# Nanobody design against a bacterial plasmid stabilization protein

Target, a bacterial plasmid stabilization protein: MKWTIHIVKQAGKTLWRIPQKDRGYILHALQEMERDPFGGDVEWLKDQPATFRRRVGNWRILFDAAAKNRVIIILDIKRRVSKTY

Starting nanobody: QVQLVESGGGLVQPGGSLRLSCAASGFTSSIDSMGWYRQAPGKQRELVARFISPSIKNYADSVKGRFTISGDNAKNTVYLQMNSLKPEDTAVYYCNAIEYVSVDDYTKVHYWGQGTQVTVSS

Predicted complex (target, then binder):
Amino acid sequence: MKWTIHIVKQAGKTLWRIPQKDRGYILHALQEMERDPFGGDVEWLKDQPATFRRRVGNWRILFDAAAKNRVIIILDIKRRVSKTY
Amino acid sequence: QVQLVESGGGLVQPGGSLRLSCAASGFTSSIDSMGWYRQAPGKQRELVARFISPSIKNYADSVKGRFTISGDNAKNTVYLQMNSLKPEDTAVYYCNAIEYVSVDDYTKVHYWGQGTQVTVSS
Repeated sequence: MKWTIHIVKQAGKTLWRIPQKDRGYILHALQEMERDPFGGDVEWLKDQPATFRRRVGNWRILFDAAAKNRVIIILDIKRRVSKTY
Repeated sequence: QVQLVESGGGLVQPGGSLRLSCAASGFTSSIDSMGWYRQAPGKQRELVARFISPSIKNYADSVKGRFTISGDNAKNTVYLQMNSLKPEDTAVYYCNAIEYVSVDDYTKVHYWGQGTQVTVSS
């Protein structure tokens, strides 16, 4: 029942540039995804390179699922841009 | 070569039901998801439903509660049970499969069937 998390090179670079506190929350979410990749705040995306988006605070993890081999492919990690002043 | 063969289309009255099937053959080692799209004349092709596993499925809002997607990963087969059919469901329905040919560089390929006509008419 365990999924393998594969982080593509560019997403890995982004992850290490994220402030340590927020990176900790993202790493925890990735660990949860090994057991249940769709249990969190996950949305199916339309017409985008990634199929899924998981919300982690102000961050979004963009990913695909290669379900036959039980691999979750982390394609990108993005910060939501706030327009509130 | 990879082939997807749809079946189960036809003419049905409003409120009726149809069950579409799609069988995939010629895949090398893995199919990661299968799904159904539809296209009415003059319209863009739209996702109807996608099946990754029995617990991981998605539906277009217009079909939720009426259509049920299911699959048998061991047989590379996906089904679409269409209930409470409406005239706006009239379209050519296409089976789609996604195969990851490499997860290391996230290379994936889409395959498409030839389509099966569904007509819902009084």

The nanobody's CDR3 lies across the target's strand residues H6, D64, A66 and I73. CDR1 meets the helical A67 and K68, and CDR2 rests on the target's aromatic F38, W44 and F52. All structures and outcomes here are computed from modelled interfaces, not measured. Numbering is sequential along each chain, not an antibody scheme. Each step edits the nanobody and is compared with the reference, the best design so far.

Step 1. Y100A replaces a CDR3 tyrosine that hydrogen-bonds to target D64 and packs against D64, A66 and I73. The edit is predicted to impair binding severely. No reliable pose emerges, probably because alanine supplies neither the ring's surface nor its hydroxyl.

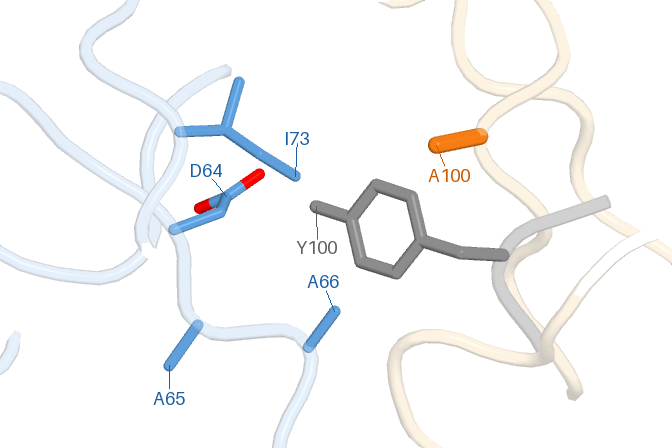
Y100A beside target D64, A65, A66 and I73, with the old side chain gray, the new one orange and target residues blue. Each close-up shows one of several predicted models, with close polar atoms joined by dashes; the description keeps to bonds found in a majority of the models.

Step 2. S102R changes a CDR3 serine with no stable target contact. It is predicted to improve binding and becomes the reference. The arginine only grazes target H6, but binder D105 and Y106 now engage that histidine, while V103 loses target I73 and Y106 loses L75. The benefit may come from resettling the loop.

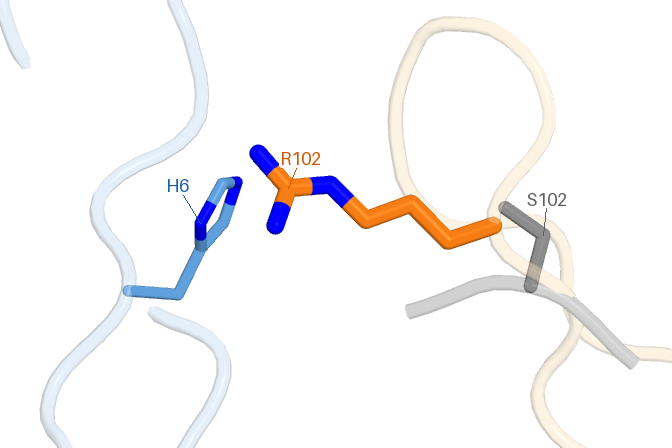
S102R near target H6.

Step 3. I31Q+I56M alters a CDR1 residue that brushes target K68 and a CDR2 residue packed against target F38 and W44. Together they are predicted to impair binding. Q31 remains peripheral, and M56 keeps F38 but loses W44. Flexible methionine may fit this aromatic patch less well, though neither edit is tested alone.

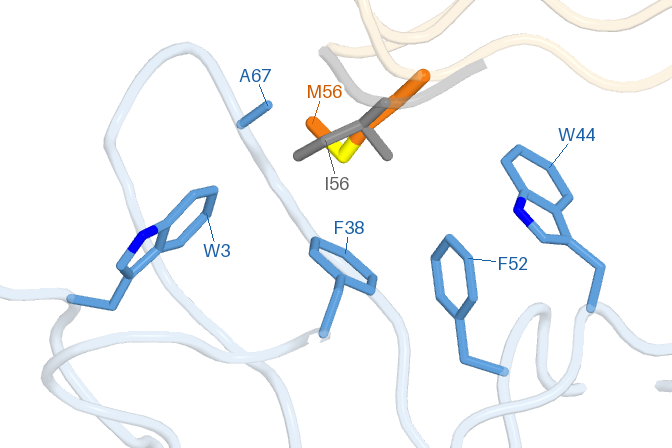
I56M with target W3, F38, W44, F52 and A67.

Step 4. D32L+D105Y replaces two aspartates: D32 in CDR1 rests on target A66, and D105 in CDR3 hydrogen-bonds to target H6 and touches V8. Predicted binding is essentially unchanged, so the reference stays. In a shifted pose, L32 meets target D64 and A66, and Y105 covers H6, V71 and I73. Lost packing by binder Y100 and Y106, and the lost hydrogen bond, may offset these gains.

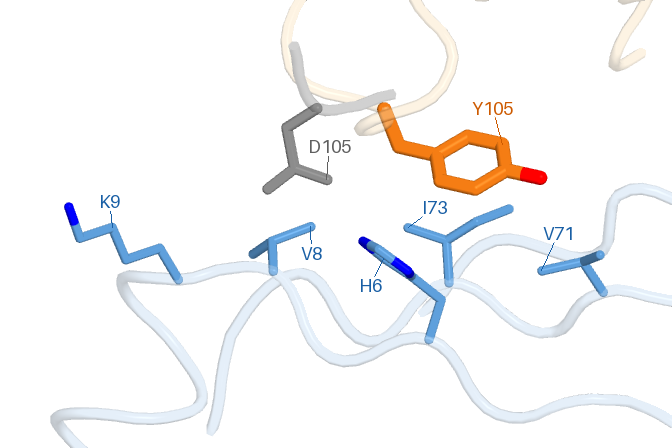
D105Y with target H6, V8, K9, V71 and I73.

Step 5. S30D+Y100P changes a CDR1 serine lying against target K68 and the tyrosine on D64, A66 and I73. The pair is predicted to impair binding greatly, and the pose is uncertain. Given step 1, losing the tyrosine could suffice, and proline also constrains the backbone.

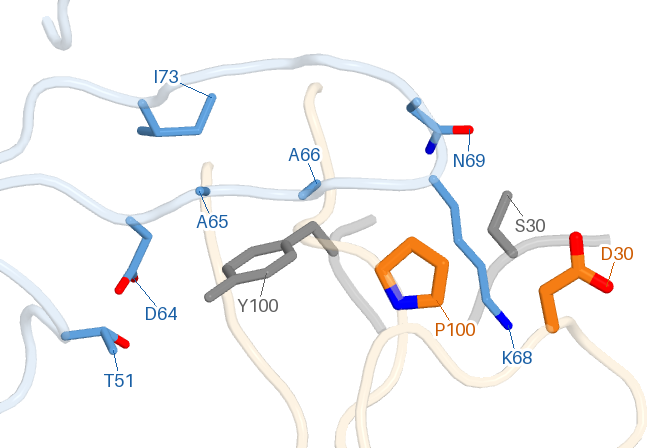
S30D+Y100P with target T51, D64, A65, A66, K68, N69 and I73.

Step 6. H110N edits a CDR3 residue that makes no steady contact. It is predicted to impair binding. The asparagine makes none either, but target W44 exchanges binder R50 and I52 for L47, and binder D105 loses its hydrogen bond to target H6. The effect appears indirect, and its cause is unclear.

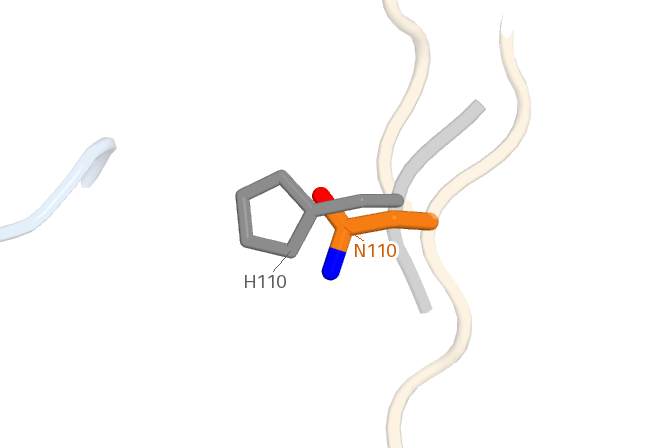
H110N, with no target residue close enough to draw.

Step 7. D32W+Y100R replaces the aspartate on target A66 and the tyrosine bonded to target D64. The models predict badly impaired binding and offer no trustworthy pose. Arginine could in principle pair with D64, but is probably a poor substitute for a ring over A66 and I73. Tryptophan's share is unknown.

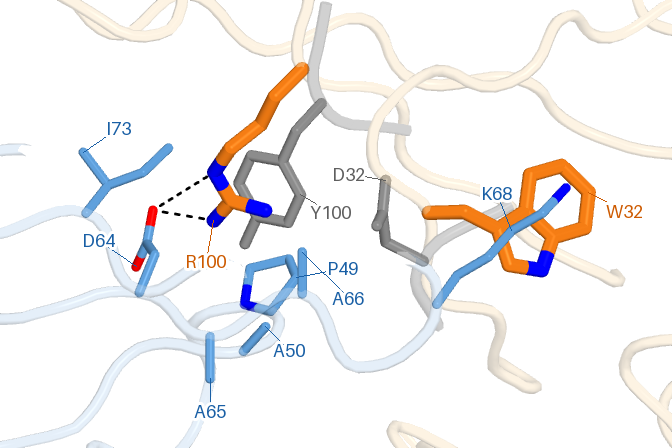
D32W+Y100R with target P49, A50, D64, A65, A66, K68 and I73.

Step 8. Y106L changes a CDR3 tyrosine packed against target H6, V71 and I73. This is predicted to impair binding sharply, leaving no dependable pose. Hydrophobicity alone seems insufficient here, perhaps because leucine lacks tyrosine's reach and flat face.

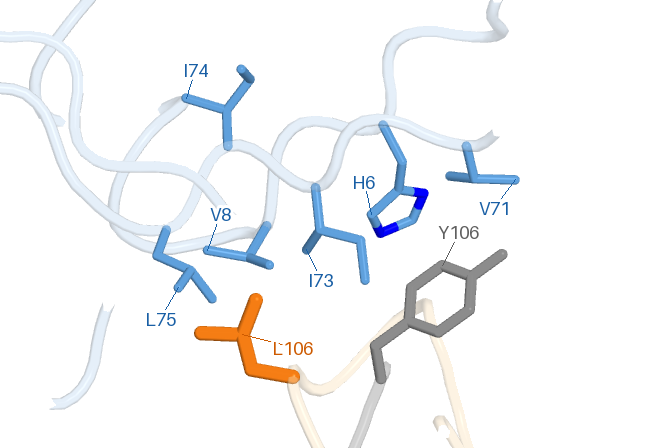
Y106L overlaid on the reference pose, with target H6, V8, V71, I73, I74 and L75.

Step 9. N58I+H110N combines an edit to the CDR2 asparagine on target W44 with the edit from step 6. The pair is predicted to improve binding and is carried forward. The pose shifts: I58 packs against target F38 and F52, N110 reaches P49, and binder Y37 and L47 take over W44. Since H110N alone is unfavorable, N58I appears to make the difference, probably by giving the aromatic patch a nonpolar partner.

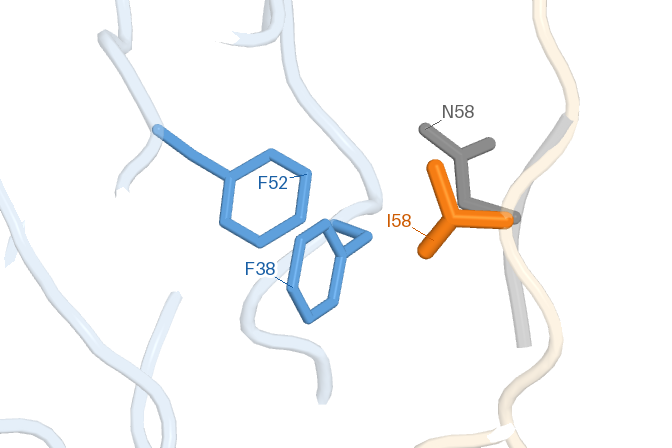
N58I with target F38 and F52, the earlier binder laid onto the new pose.

Step 10. I98V shortens a CDR3 side chain resting on target A50. Binding is predicted to improve, making this the reference. Valine keeps A50, binder N96 gains target P49 and D104 packs against H6, although binder Y37 leaves W44. The smaller side chain may let the P49–A50 loop sit closer.

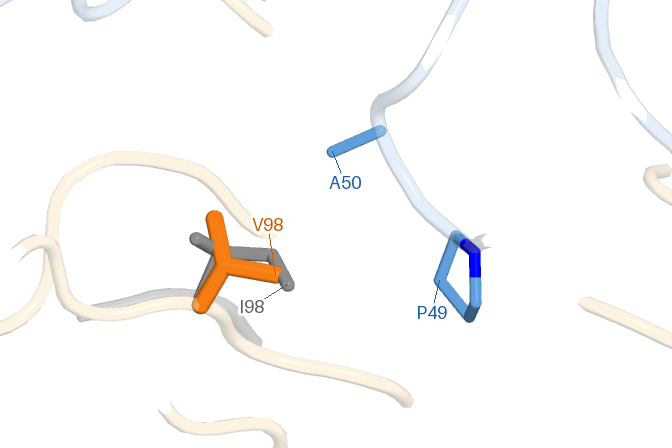
I98V with target P49 and A50.

Step 11. D32Y+R50V replaces the aspartate, which now touches target A66 and hydrogen-bonds to the backbone of A67 and K68, and a CDR2 arginine packed on target A50. The combination is predicted to impair binding heavily. No credible pose is found. Losing the backbone bonds or crowding the site with a ring could contribute, but the edits cannot be separated.

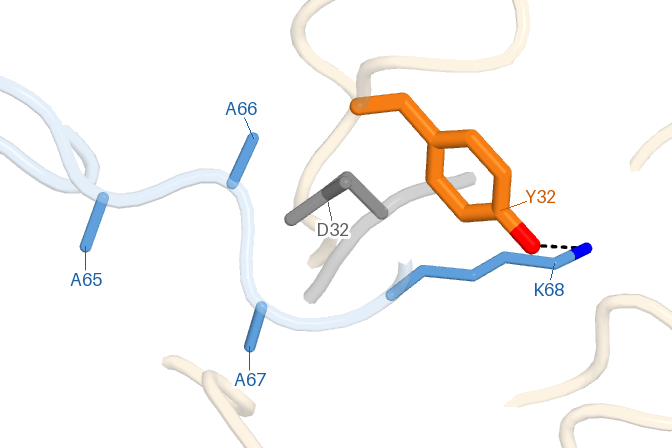
D32Y with target A65, A66, A67 and K68.

Step 12. Y106I+N110Q changes the tyrosine, which now hydrogen-bonds to target T51 and D64 and packs on D64, I73 and L75, and the asparagine on target P49. The pair is predicted to impair binding. Q110 keeps P49, while I106 touches only H6 and I73, and binder I52 and I58 lose target F38. The missing ring and hydroxyl are a plausible cause.

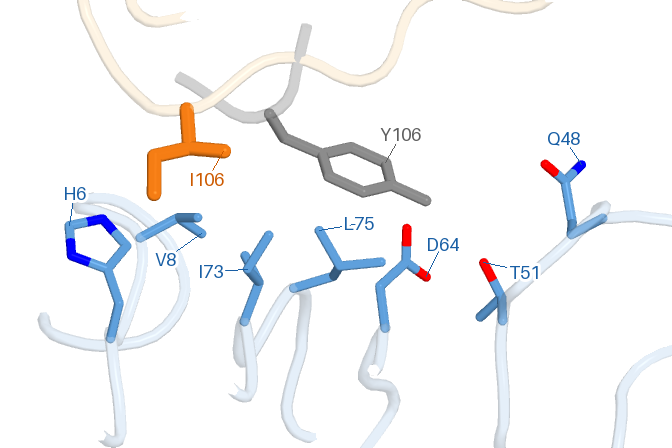
Y106I with target H6, V8, Q48, T51, D64, I73 and L75.

Step 13. Y100D+Y106G removes both tyrosines that bond to target D64 and cover I73. A large impairment of binding is predicted. The replacements hardly reach the target, and binder S29 and I31 lose their backbone bonds to target K68. Much of the packing is gone, and the new aspartate may also repel D64.

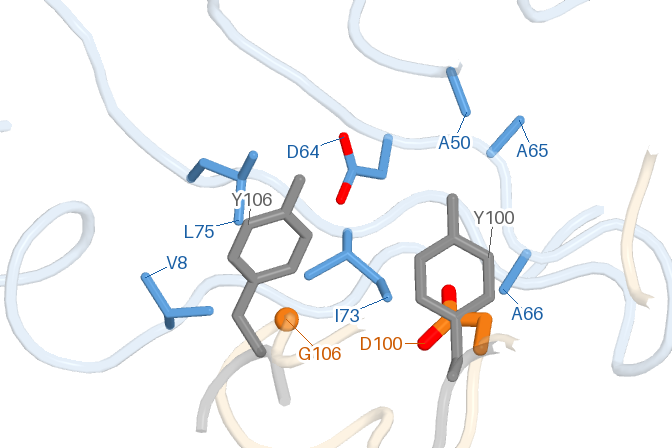
Y100D+Y106G with target V8, A50, D64, A65, A66, I73 and L75.

Step 14. V103I+N110V edits two CDR3 residues, the valine on target H6 and I73 and the asparagine on target P49. They are predicted to improve binding, and both enter the reference. I103 additionally reaches target N69 and V71, V110 keeps P49, and binder I58 gains W44. Either broader packing at 103 or a nonpolar neighbor for the proline could be responsible.

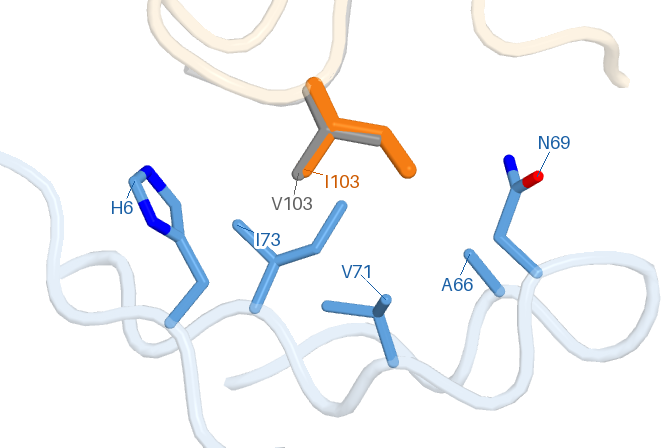
V103I with target H6, A66, N69, V71 and I73.

Step 15. S30Q+R50L changes the serine skimming target K68 and the arginine on target A50. The prediction is impaired binding. Q30 gains packing and a backbone bond with K68, and L50 adds target F52. However, binder I31 loses its bond to K68 and Y106 its bond to target T51, so losses elsewhere may outweigh the local gains.

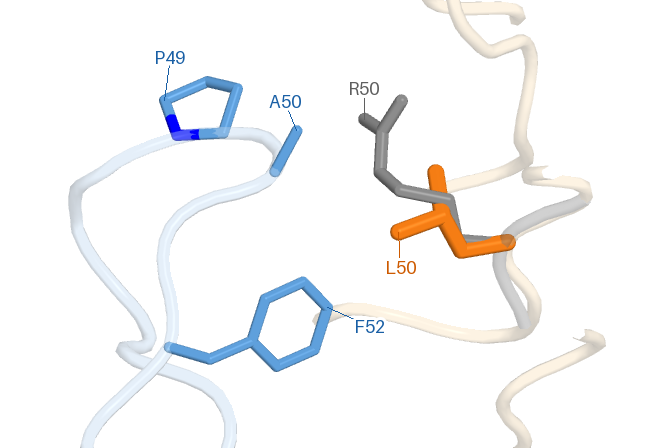
R50L with target P49, A50 and F52.

Step 16. R50Y+S53L replaces the same arginine and a CDR2 serine that just reaches target A67. These edits are predicted to impair binding. Y50 still rests on target A50, and L53 only brushes A67 and R70. Binder I58 and A60 lose target W44, and I31 loses its K68 bond, suggesting that the bulkier groups disturb the fit.

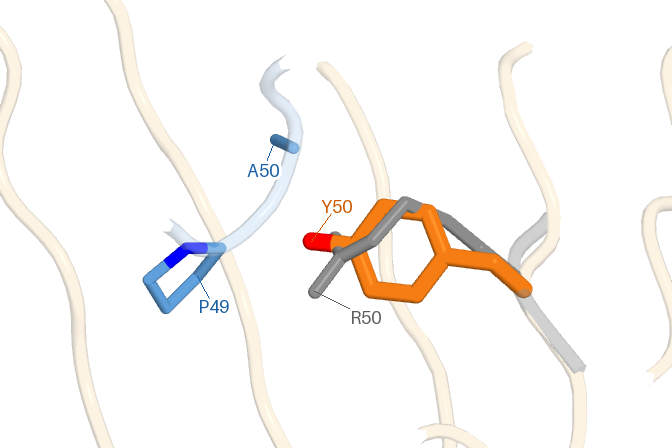
R50Y with target P49 and A50.

Step 17. Y106V shortens the tyrosine that bonds to target T51 and D64 and packs on I73 and L75. It is predicted to impair binding. Valine keeps I73 and L75 but cannot form the hydrogen bonds, and binder I103 slips off target N69 and V71. The site seems to need tyrosine's reach and polar tip together.

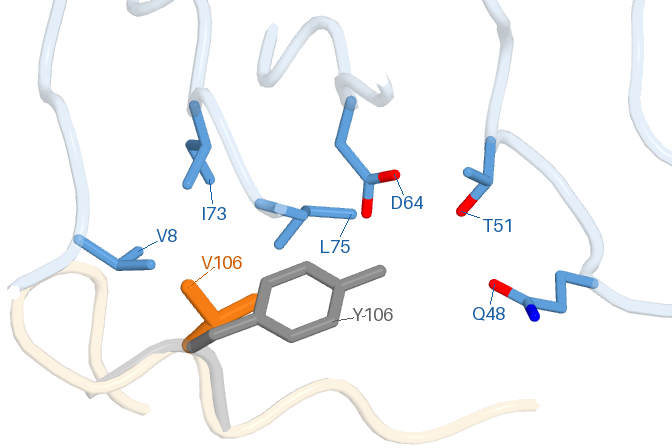
Y106V with target V8, Q48, T51, D64, I73 and L75.

The best design comes from step 14 and carries N58I+I98V+S102R+V103I+H110V. It has a confidently modelled interface and is predicted to bind far better than the start.

Final nanobody: QVQLVESGGGLVQPGGSLRLSCAASGFTSSIDSMGWYRQAPGKQRELVARFISPSIKIYADSVKGRFTISGDNAKNTVYLQMNSLKPEDTAVYYCNAVEYVRIDDYTKVVYWGQGTQVTVSS

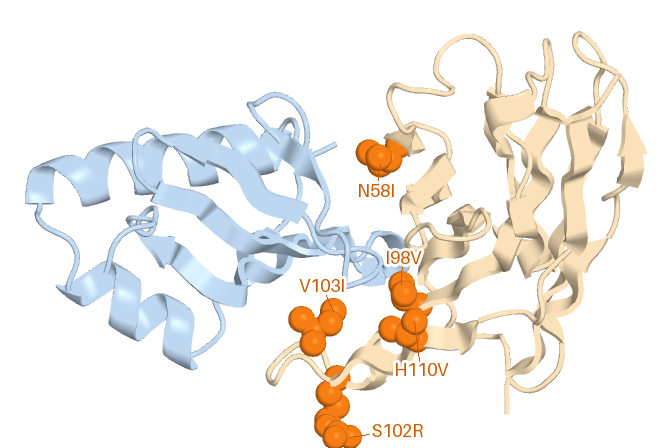
The final complex, with the target pale blue, the binder pale orange and side chains that differ from the start as orange spheres.

The predictions favor tyrosines at binder 100 and 106, whose rings cover target I73 and whose hydroxyls can bond to D64, with binder K108 adding a salt bridge to that aspartate. Around this core they favor branched nonpolar side chains: isoleucines at binder 52, 56 and 58 for the target's F38, W44 and F52 patch, a compact valine at 98 for its P49–A50 loop, and, as a pair, isoleucine at 103 near target V71 and valine at 110 on P49. Arginine is preferred to serine at binder 102, despite little direct contact.

CDR1 holds the target's A67–K68 backbone through hydrogen bonds, including those of binder D32. Leucine there is tolerated in one paired edit before step 9, while aromatic replacements appear only in unfavorable pairs. Every replacement of binder R50 also comes in an unfavorable pair, so keeping it is prudent but unproven. The predictions argue most clearly against replacing either core tyrosine, and they caution against gaining local contacts at the cost of the surrounding interface.